A nanobody against Celerinatantimonas RcsF

The starting design was a nanobody of 118 residues, set against the RcsF protein of Celerinatantimonas so that it spanned a helical patch and a neighbouring group of strands. All structures and outcomes described here are computed predictions of binding, and none was measured in an assay.

Target sequence: MKKTLLVRSVLLTATFLLSACSSQDYQVKSNLDPHNIKEYFKTSGVQVMSPHELLTHNYKVIGTIEGDSCQEKSNQPPADIVHARVDILNKAANRHADAVVFAHCISFPADNVCLSSVSCFAKAVKLLDK

Starting nanobody: QVQLVESGGGLVQAGGSLRLSCAASRSILSFLFMGWYRQAPGKQRELVADIWKNGITEYADSVKGRFTIARDNAKNTAYLQMNSLKPEDTAVYYCNALELEDDGAQLWGQGTQVTVSS

Predicted complex (target, then binder):
């Protein structure tokens, strides 16, 4: 009787600790080469720049754009940064941006719509010296 | 290694004011922008305000007219003046900056709790 209670307590604590990472900030090492993004997501009129590249231009800030990726069904690929950043580029084009600088991304736990979800942010600008 | 150290959070009644500070361990002129995001329990982290290297500011619609971002380049510090606080402003506030290096390294402060009681 005492041994069964100890085993139950240990298993419960172990399972609780394993599930404690249900929400986490996505730690982004730059896992997308800026050259690869420019090549894969070549959109008319929107250029991806590094922060250093942007400072070689005169520019006006349009604002911050959020892009999203959502895996709705288990037989679909997990949400990822690439799709979230494609969404950014589409939104930036609709706002007539000349360039974006990618910022951070955040992963979210499952909800009643998405089994996995990623949101990314970028700064959108108009270049004044084109 | 660059650090962002936040201060100025706390408990305040609705209609009150708080001023958040974010001190950087190096020149803030090395950032493209710096500012604040906030995250309430069960909600996504959202932009509150930022200030760009060229001095341009941006604000979330929910805080326009109530919050003001500024910086002191000599002290390597950004400030967020939060006036007319509402219970909906209750969140952890995170200082954020983007470095000018080729990779554009993201910097985050430790977060500071702001609690607005009704």
């Amino acid at each position: 009787m005492k041994k069964t209670l100890l085993v139950r307590s240990v298993l419960l604590t172990a399972t609780f600790l394993l599930s404690a990472c249900s929400s986490q900030d996505y730690q982004v090492k730059s896992n997308l080469d800026p050259h690869n993004i420019k090549e894969y997501f070549k959109t008319s009129g929107v250029q991806v720049m590094s922060p250093h590249e942007l400072l070689t231009h005169n520019y006006k800030v349009i604002g911050t754009i959020e892009g999203d990726s959502c895996q709705e069904k288990s037989n679909q690929p997990p949400a990822d940064i690439v799709h979230a950043r494609v969404d950014i580029l589409n939104k930036a084009a609709n706002r007539h941006a000349d360039a974006v600088v990618f910022a951070h991304c955040i992963s979210f736990p499952a909800d009643n719509v998405c089994l996995s979800s990623v949101s990314c942010f970028a700064k959108a600008v108009k270049l004044l010296d084109k | 290694q660059v650090q962002l150290v936040e201060s100025g959070g706390g408990l305040v009644q609705a209609g009150g004011s708080l001023r958040l500070s974010c001190a950087a361990s190096r020149s803030i002129l090395s950032f493209l922008f710096m500012g604040w995001y906030r995250q309430a329990p069960g909600k996504q982290r959202e932009l509150v305000a930022d200030i760009w290297k060229n001095g341009i500011t941006e604000y979330a619609d929910s805080v326009k007219g109530r919050f003001t971002i500024a910086r002191d380049n000599a002290k390597n510090t950004a400030y967020l003046q939060m006036n007319s606080l509402k219970p909906e402003d209750t969140a952890v506030y995170y200082c954020n900056a983007l470095e000018l290096e080729d990779d554009g390294a993201q910097l985050w402060g430790q977060g500071t709790q702001v609690t607005v009681s009704s």

Residues are numbered sequentially along each chain, without an antibody numbering scheme. The nanobody's Leu32 in CDR1, Lys53 in CDR2, and Leu98 and Leu100 in CDR3 covered the helical patch around the target's Pro51 and Leu55. Most of CDR2 lay along the target's strand from Tyr59 to Thr64, with the binder's Asp50 and Glu58 forming salt bridges to the target's Lys123. The binder's Tyr37, Gln106 and Trp108 gathered around the target's His104. Each mutant was made from, and compared with, the best design so far, called the template.

The first mutant was Asn54Leu + Gln106Trp. Asn54 in CDR2 had rested against the target's Tyr59, and Gln106 in CDR3 against its Ala103 and His104. The mutant was a poorer predicted binder and could not be placed reliably on the target. Both substitutions replaced an amide with a hydrophobic group, so lost polarity or added bulk may have been responsible, at either site.

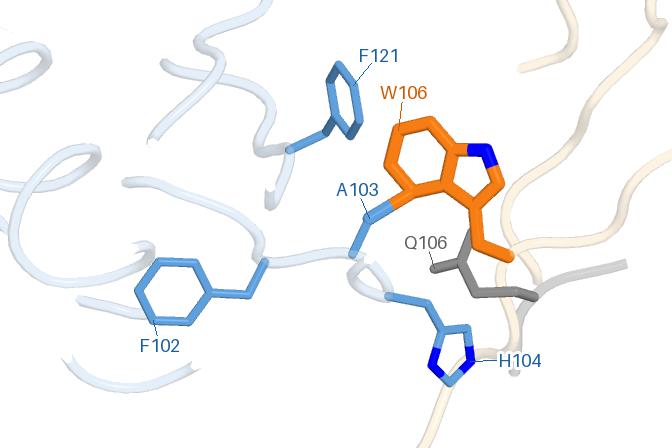
Gln106Trp near the target's Phe102, Ala103, His104 and Phe121, with the old side chain gray, the new one orange and target residues blue. Throughout, dashed lines are the polar contacts of just the one model drawn; the discussion ignores those that don't recur across predictions.

Leu32Val + Leu100Tyr altered the cover over the helical patch. Leu32 had reached the target's Pro51, Leu54, Leu55 and Val101, and Leu100 its Pro51 and Leu55. This pair came out behind in the prediction, again with no dependable binding geometry. Valine may be too short to fill the space of Leu32, although the tyrosine's share cannot be separated.

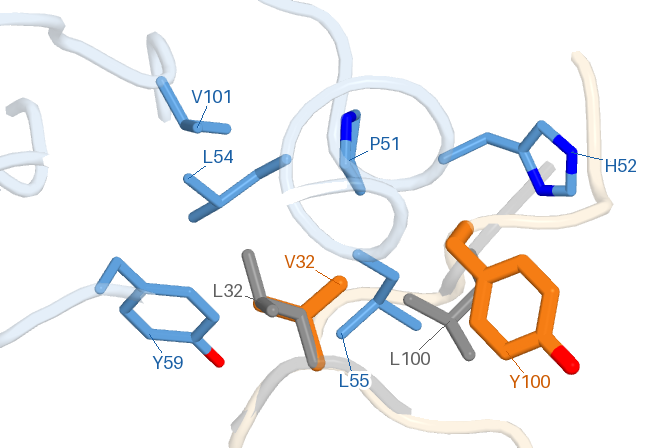
Leu32Val + Leu100Tyr, laid onto the earlier design's pose, with the target's Pro51, His52, Leu54, Leu55, Tyr59 and Val101.

Leu100Trp changed only the CDR3 leucine lying on the target's Pro51 and Leu55. The prediction was essentially unchanged. Tryptophan kept those contacts and added the target's His52, including a hydrogen bond between the backbones. The site apparently had room for a large ring but gained nothing from it, and the starting design remained the template.

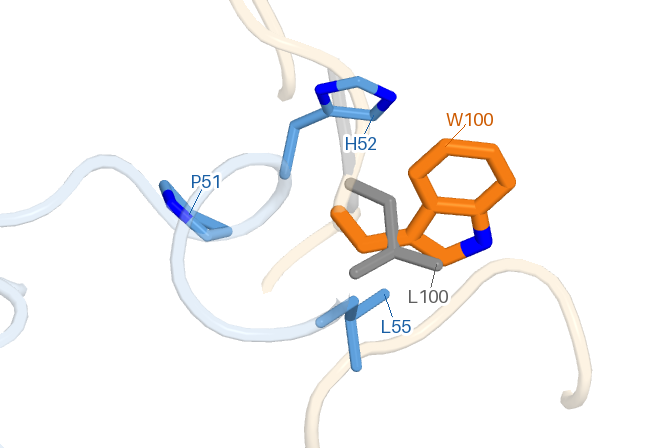
Leu100Trp with the target's Pro51, His52 and Leu55.

Leu100Val put a shorter side chain in the same place over the target's Pro51 and Leu55. It was a better predicted binder and became the template. Valine gave up Pro51 and sat against the target's His52 and Leu55. A compact, beta-branched residue may seat the loop more comfortably, but the contacts alone do not explain the gain.

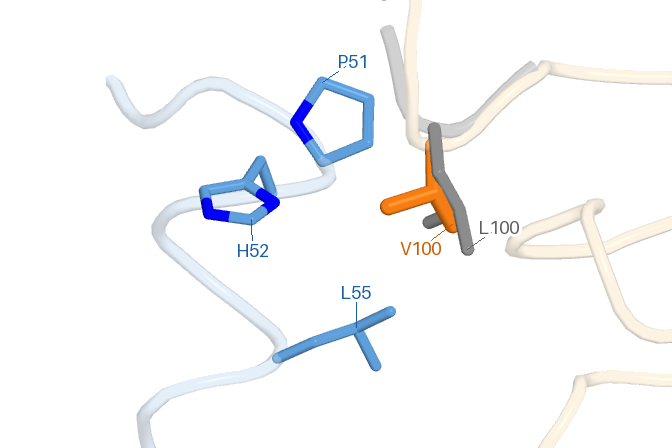
Leu100Val with the target's Pro51, His52 and Leu55.

Ile56Asp placed an acid in CDR2, where isoleucine had leaned on the target's Val61. It came out far ahead in the prediction and was carried forward. Aspartate stayed against Val61 and hydrogen-bonded to its backbone, while the binder's Asn54 gained a hydrogen bond to the backbone of the target's Tyr59. Contacts with the target's Ile106, Phe121 and Val125 were lost. This strand probably offers exposed backbone groups that a short polar side chain can satisfy and a hydrocarbon cannot.

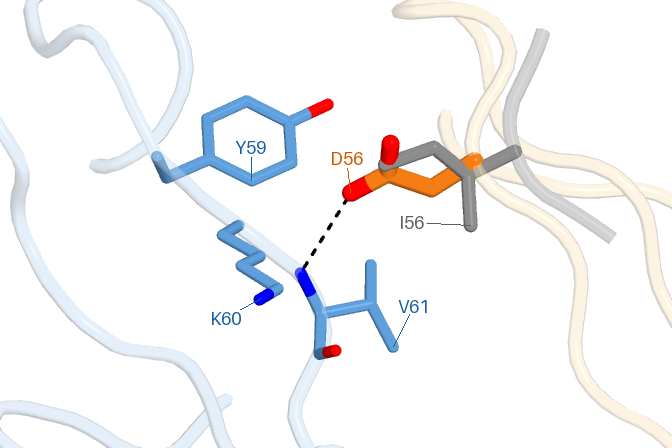
Ile56Asp beside the target's Tyr59, Lys60 and Val61.

Next came Trp52Phe + Gln106Glu. Trp52 in CDR2 had touched the target's Tyr59, Val61 and Lys123, and Gln106 its Ala103 and His104. The result was a better predicted binder, and both substitutions entered the template. Phenylalanine kept Val61 and Lys123 but left Tyr59. Glutamate kept its neighbours and added hydrogen bonds to the side chain and backbone of His104, while the framework's Gln44 lost the target's Phe108. The new bonds are a plausible source of the gain, though neither substitution was tried alone.

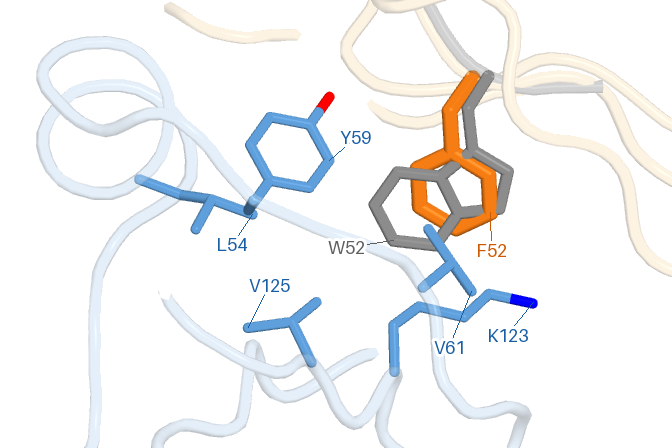
Trp52Phe with the target's Leu54, Tyr59, Val61, Lys123 and Val125.

Phe33Val removed a CDR1 ring that had lain against the target's Lys123. Predicted binding stayed about level, so the template was kept. Valine only grazed the lysine, but the framework's Tyr37 gained a hydrogen bond to it, which may have made up for the missing ring.

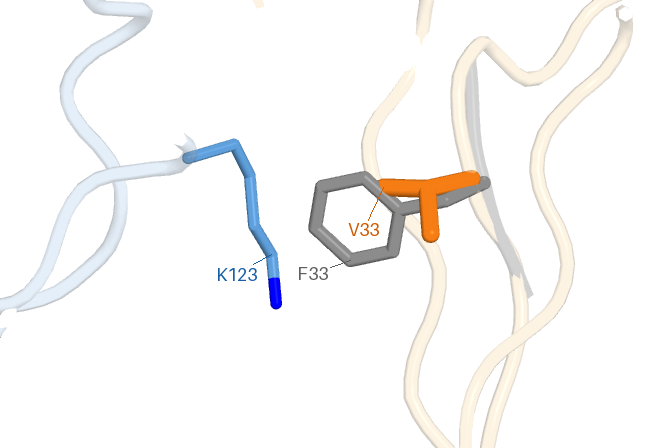
Phe33Val with the target's Lys123.

Leu98Ile rearranged the branching of a CDR3 side chain that touched the target's Pro51. It came out neither ahead nor behind and was not adopted. Isoleucine held Pro51 and also reached the target's Ala103, suggesting that either aliphatic shape serves here. Elsewhere the binder's Gln44 regained the target's Phe108 and its Glu58 slipped off the target's Val61. These shifts recurred in mutants with differing outcomes and probably mean little.

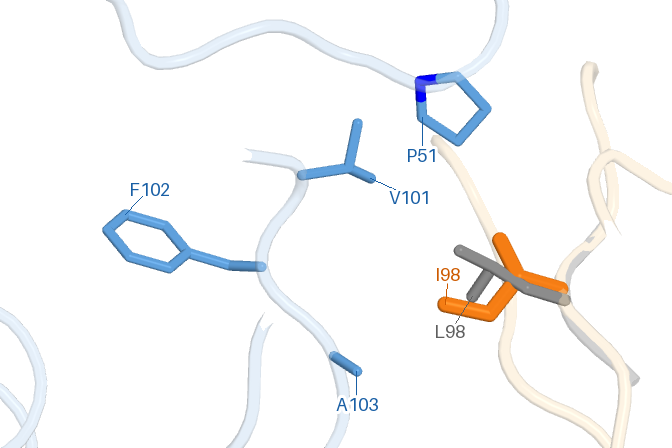
Leu98Ile with the target's Pro51, Val101, Phe102 and Ala103.

Phe52Arg replaced the ring between the target's Val61 and Lys123 with a long, basic side chain. This was a much poorer predicted binder, and its position on the target was left uncertain. The likely trouble was a positive charge beside Lys123, together with the loss of a nonpolar face against Val61.

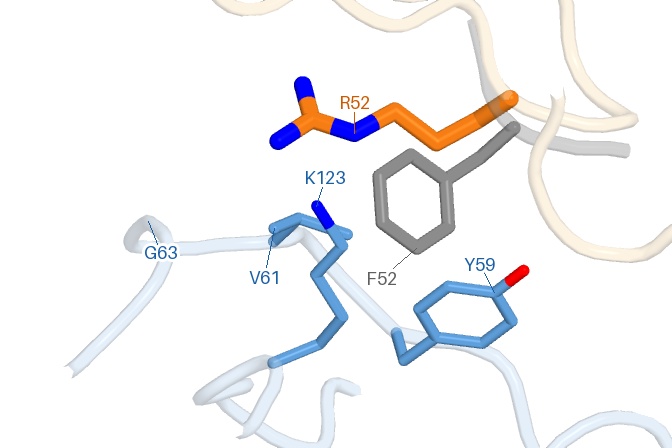
Phe52Arg with the target's Tyr59, Val61, Gly63 and Lys123.

Asp56Ile restored the original residue where aspartate had been hydrogen-bonded to the backbone of the target's Val61. The reversion came out behind in the prediction. Isoleucine touched the target's Lys60 and Val61 but made no hydrogen bond, which supports the idea that the polar interaction was what counted.

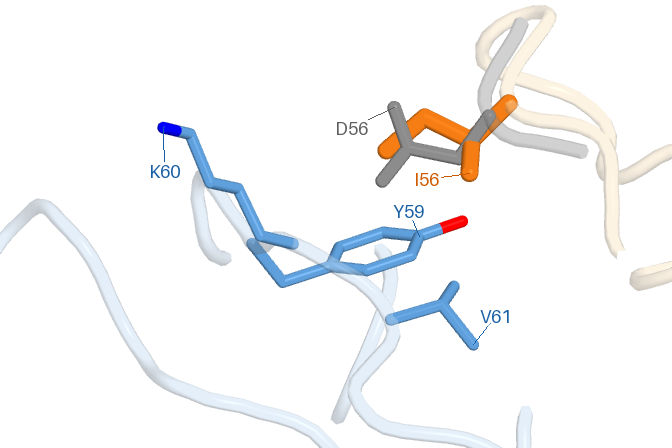
Asp56Ile beside the target's Tyr59, Lys60 and Val61.

Asp50Glu lengthened a CDR2 acid that formed a salt bridge with the target's Lys123. Conservative as it was, it gave a poorer predicted binder. Glu50 kept the bridge, but the binder's Glu58 lost its own to the same lysine. The extra methylene probably disturbed an arrangement in which the acids could share that residue.

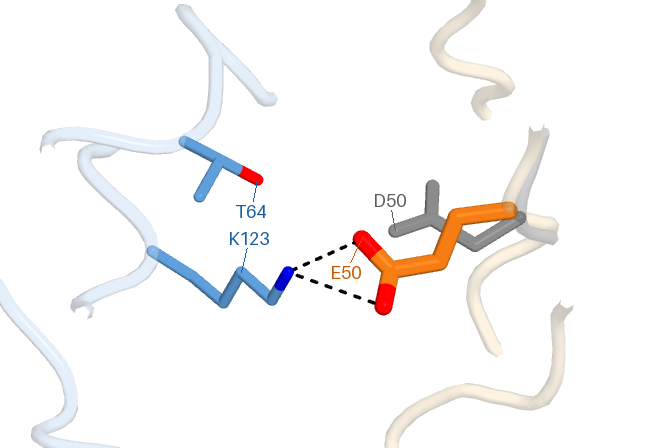
Asp50Glu with the target's Thr64 and Lys123.

Glu99Asp shortened a CDR3 acid that only brushed the target's Pro51. The prediction hardly moved, and the template stood. Aspartate had no lasting contact with the target, and the binder's Leu32 lost touch with the target's Val101. Position 99 seems to lie too near the rim for this change in length to matter.

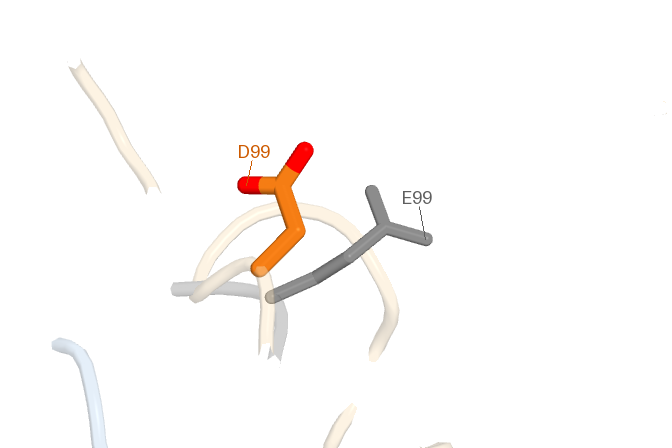
Glu99Asp, with no target residue near enough to be drawn.

Asp50Thr + Gly104Leu changed the acid paired with the target's Lys123 and a CDR3 glycine in marginal contact with its Pro51. The mutant was about even with the template in the prediction and was set aside. Threonine hydrogen-bonded to Lys123, leucine merely skimmed the target's Ser19 and Ser22, and the binder's Asp103 came against Pro51. A short, neutral partner for the lysine may suffice while Glu58 keeps its salt bridge, though the substitutions could have offset each other.

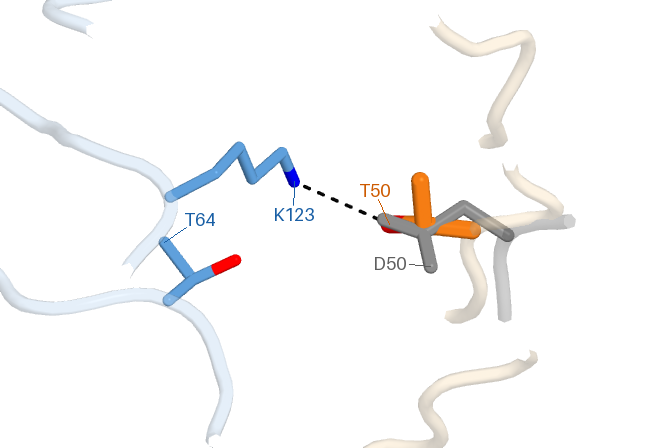
Asp50Thr with the target's Thr64 and Lys123.

In Phe33Glu + Val100Leu, the residues replaced were the ring on the target's Lys123 and the valine on its His52 and Leu55. The pair came out behind in the prediction. Glu33 formed a salt bridge with Lys123 while the binder's Glu58 lost one, and Leu100 returned to the target's Pro51 and Leu55. The new acid seems only to have displaced an existing partner. Since leucine had already trailed valine at position 100, however, the glutamate cannot be assigned the loss.

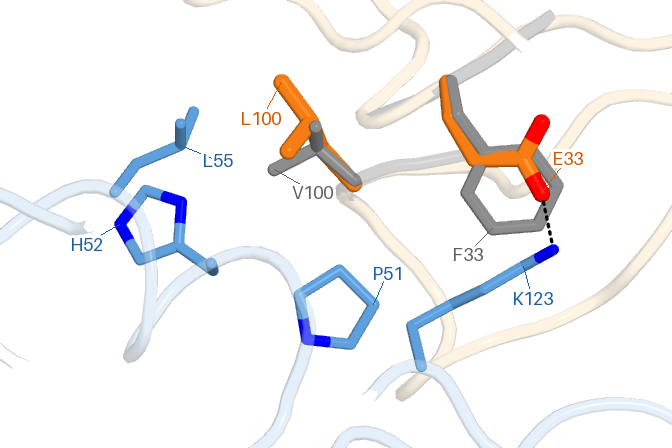
Phe33Glu + Val100Leu with the target's Pro51, His52, Leu55 and Lys123.

Asp56Thr + Glu58Tyr replaced the acids lying along the target's strand. Asp56 had bonded to the backbone of Val61 there, while Glu58 had touched Val61 and Gly63, hydrogen-bonded to the side chain and backbone of Thr64, and paired with Lys123. The mutant was a far poorer predicted binder. Threonine simply rested on Val61 and tyrosine on Gly63. The binder's Leu47 and Asp50 picked up the target's Thr64, but this apparently could not replace the polar network, whose loss cannot be apportioned between the substitutions.

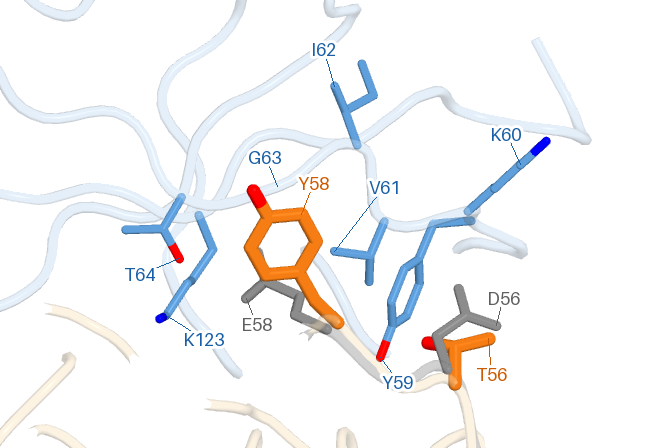
Asp56Thr + Glu58Tyr with the target's Tyr59 through Thr64 and Lys123.

Phe52Met + Lys53Ile altered adjacent CDR2 residues, the first lying on the target's Val61 and Lys123 and the second on its Leu55. Predicted binding was poorer. Methionine kept the ring's contacts and added the target's Tyr59, whereas isoleucine was left only just within reach of Leu55 and Tyr59. Either the rigid ring or the long reach of lysine may have been missed.

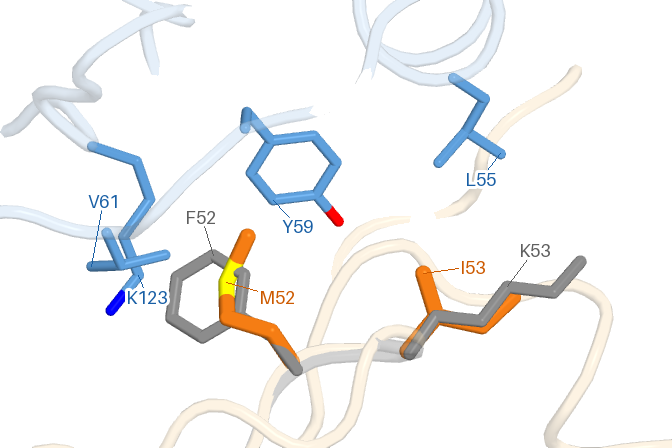
Phe52Met + Lys53Ile, with the old binder laid onto the new pose, beside the target's Leu55, Tyr59, Val61 and Lys123.

Asp56Leu again changed the residue bonded to the backbone of the target's Val61. It too fell behind the template in the prediction. Leucine spread across the target's Tyr59, Lys60 and Val61, and the binder's Phe52 also reached Tyr59. As with isoleucine, broader nonpolar contact seemed a poor exchange for the hydrogen bond.

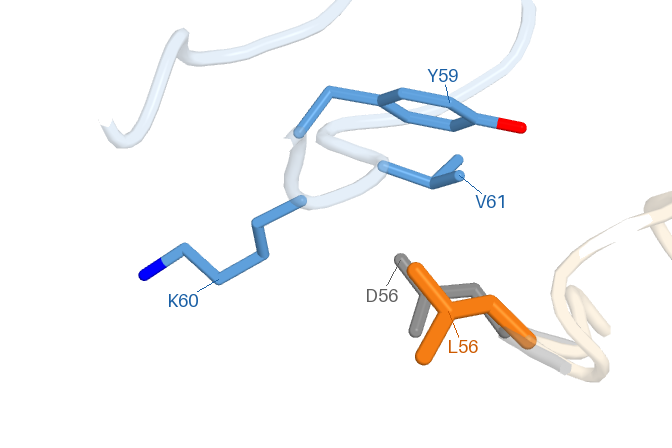
Asp56Leu beside the target's Tyr59, Lys60 and Val61.

Asn54Gly + Gly104Pro changed the asparagine that lay against the target's Tyr59 and bonded to its backbone, along with the CDR3 glycine at the fringe of the target's Pro51. This mutant came out far behind in the prediction. Gly54 lost the hydrogen bond and nearly all contact with Tyr59, while Pro104 settled against Pro51. Losing an anchor on the strand is a likely cause, but proline may also have strained CDR3.

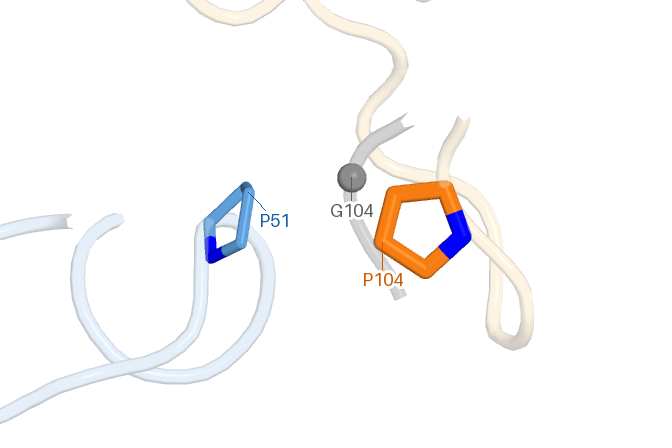
Gly104Pro with the target's Pro51.

The best design overall was therefore Trp52Phe + Ile56Asp + Leu100Val + Gln106Glu, a far better predicted binder than the start, with a confidently modelled interface.

Final nanobody: QVQLVESGGGLVQAGGSLRLSCAASRSILSFLFMGWYRQAPGKQRELVADIFKNGDTEYADSVKGRFTIARDNAKNTAYLQMNSLKPEDTAVYYCNALEVEDDGAELWGQGTQVTVSS

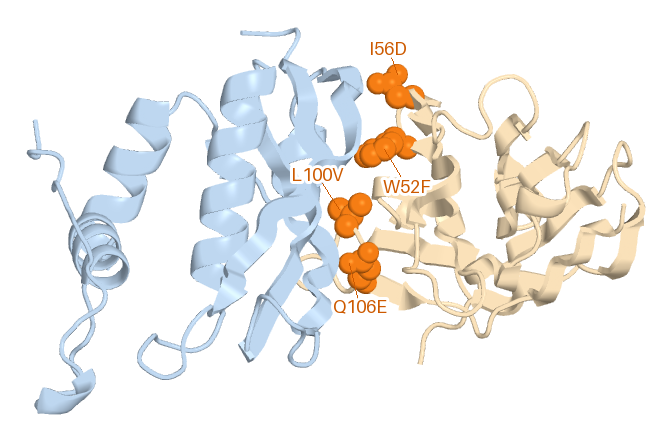
The final complex, with the target pale blue, the binder pale orange and the side chains that differ from the start as orange spheres.

The predictions favor a binder that meets the target's Tyr59 to Thr64 strand with hydrogen bonds. The clearest case is Asp56 at the backbone of the target's Val61, where isoleucine and leucine both did less well. The binder's Asn54 and Glu58 extend that row, although they were changed only in paired substitutions. Around the target's Lys123, the preferred arrangement is a short polar residue at binder position 50, glutamate at 58 and an aromatic ring at 52. Glu106 appears to suit the target's His104, with the caveat that it arrived together with Phe52.

Over the helical patch, the predictions favor aliphatic side chains, with Leu32 retained, leucine or isoleucine at 98 and a compact valine at 100. Valine at 33 and aspartate at 99 were tolerated without benefit. The things to avoid are arginine at 52, a longer acid at 50, and trading the strand's hydrogen bonds for nonpolar contact.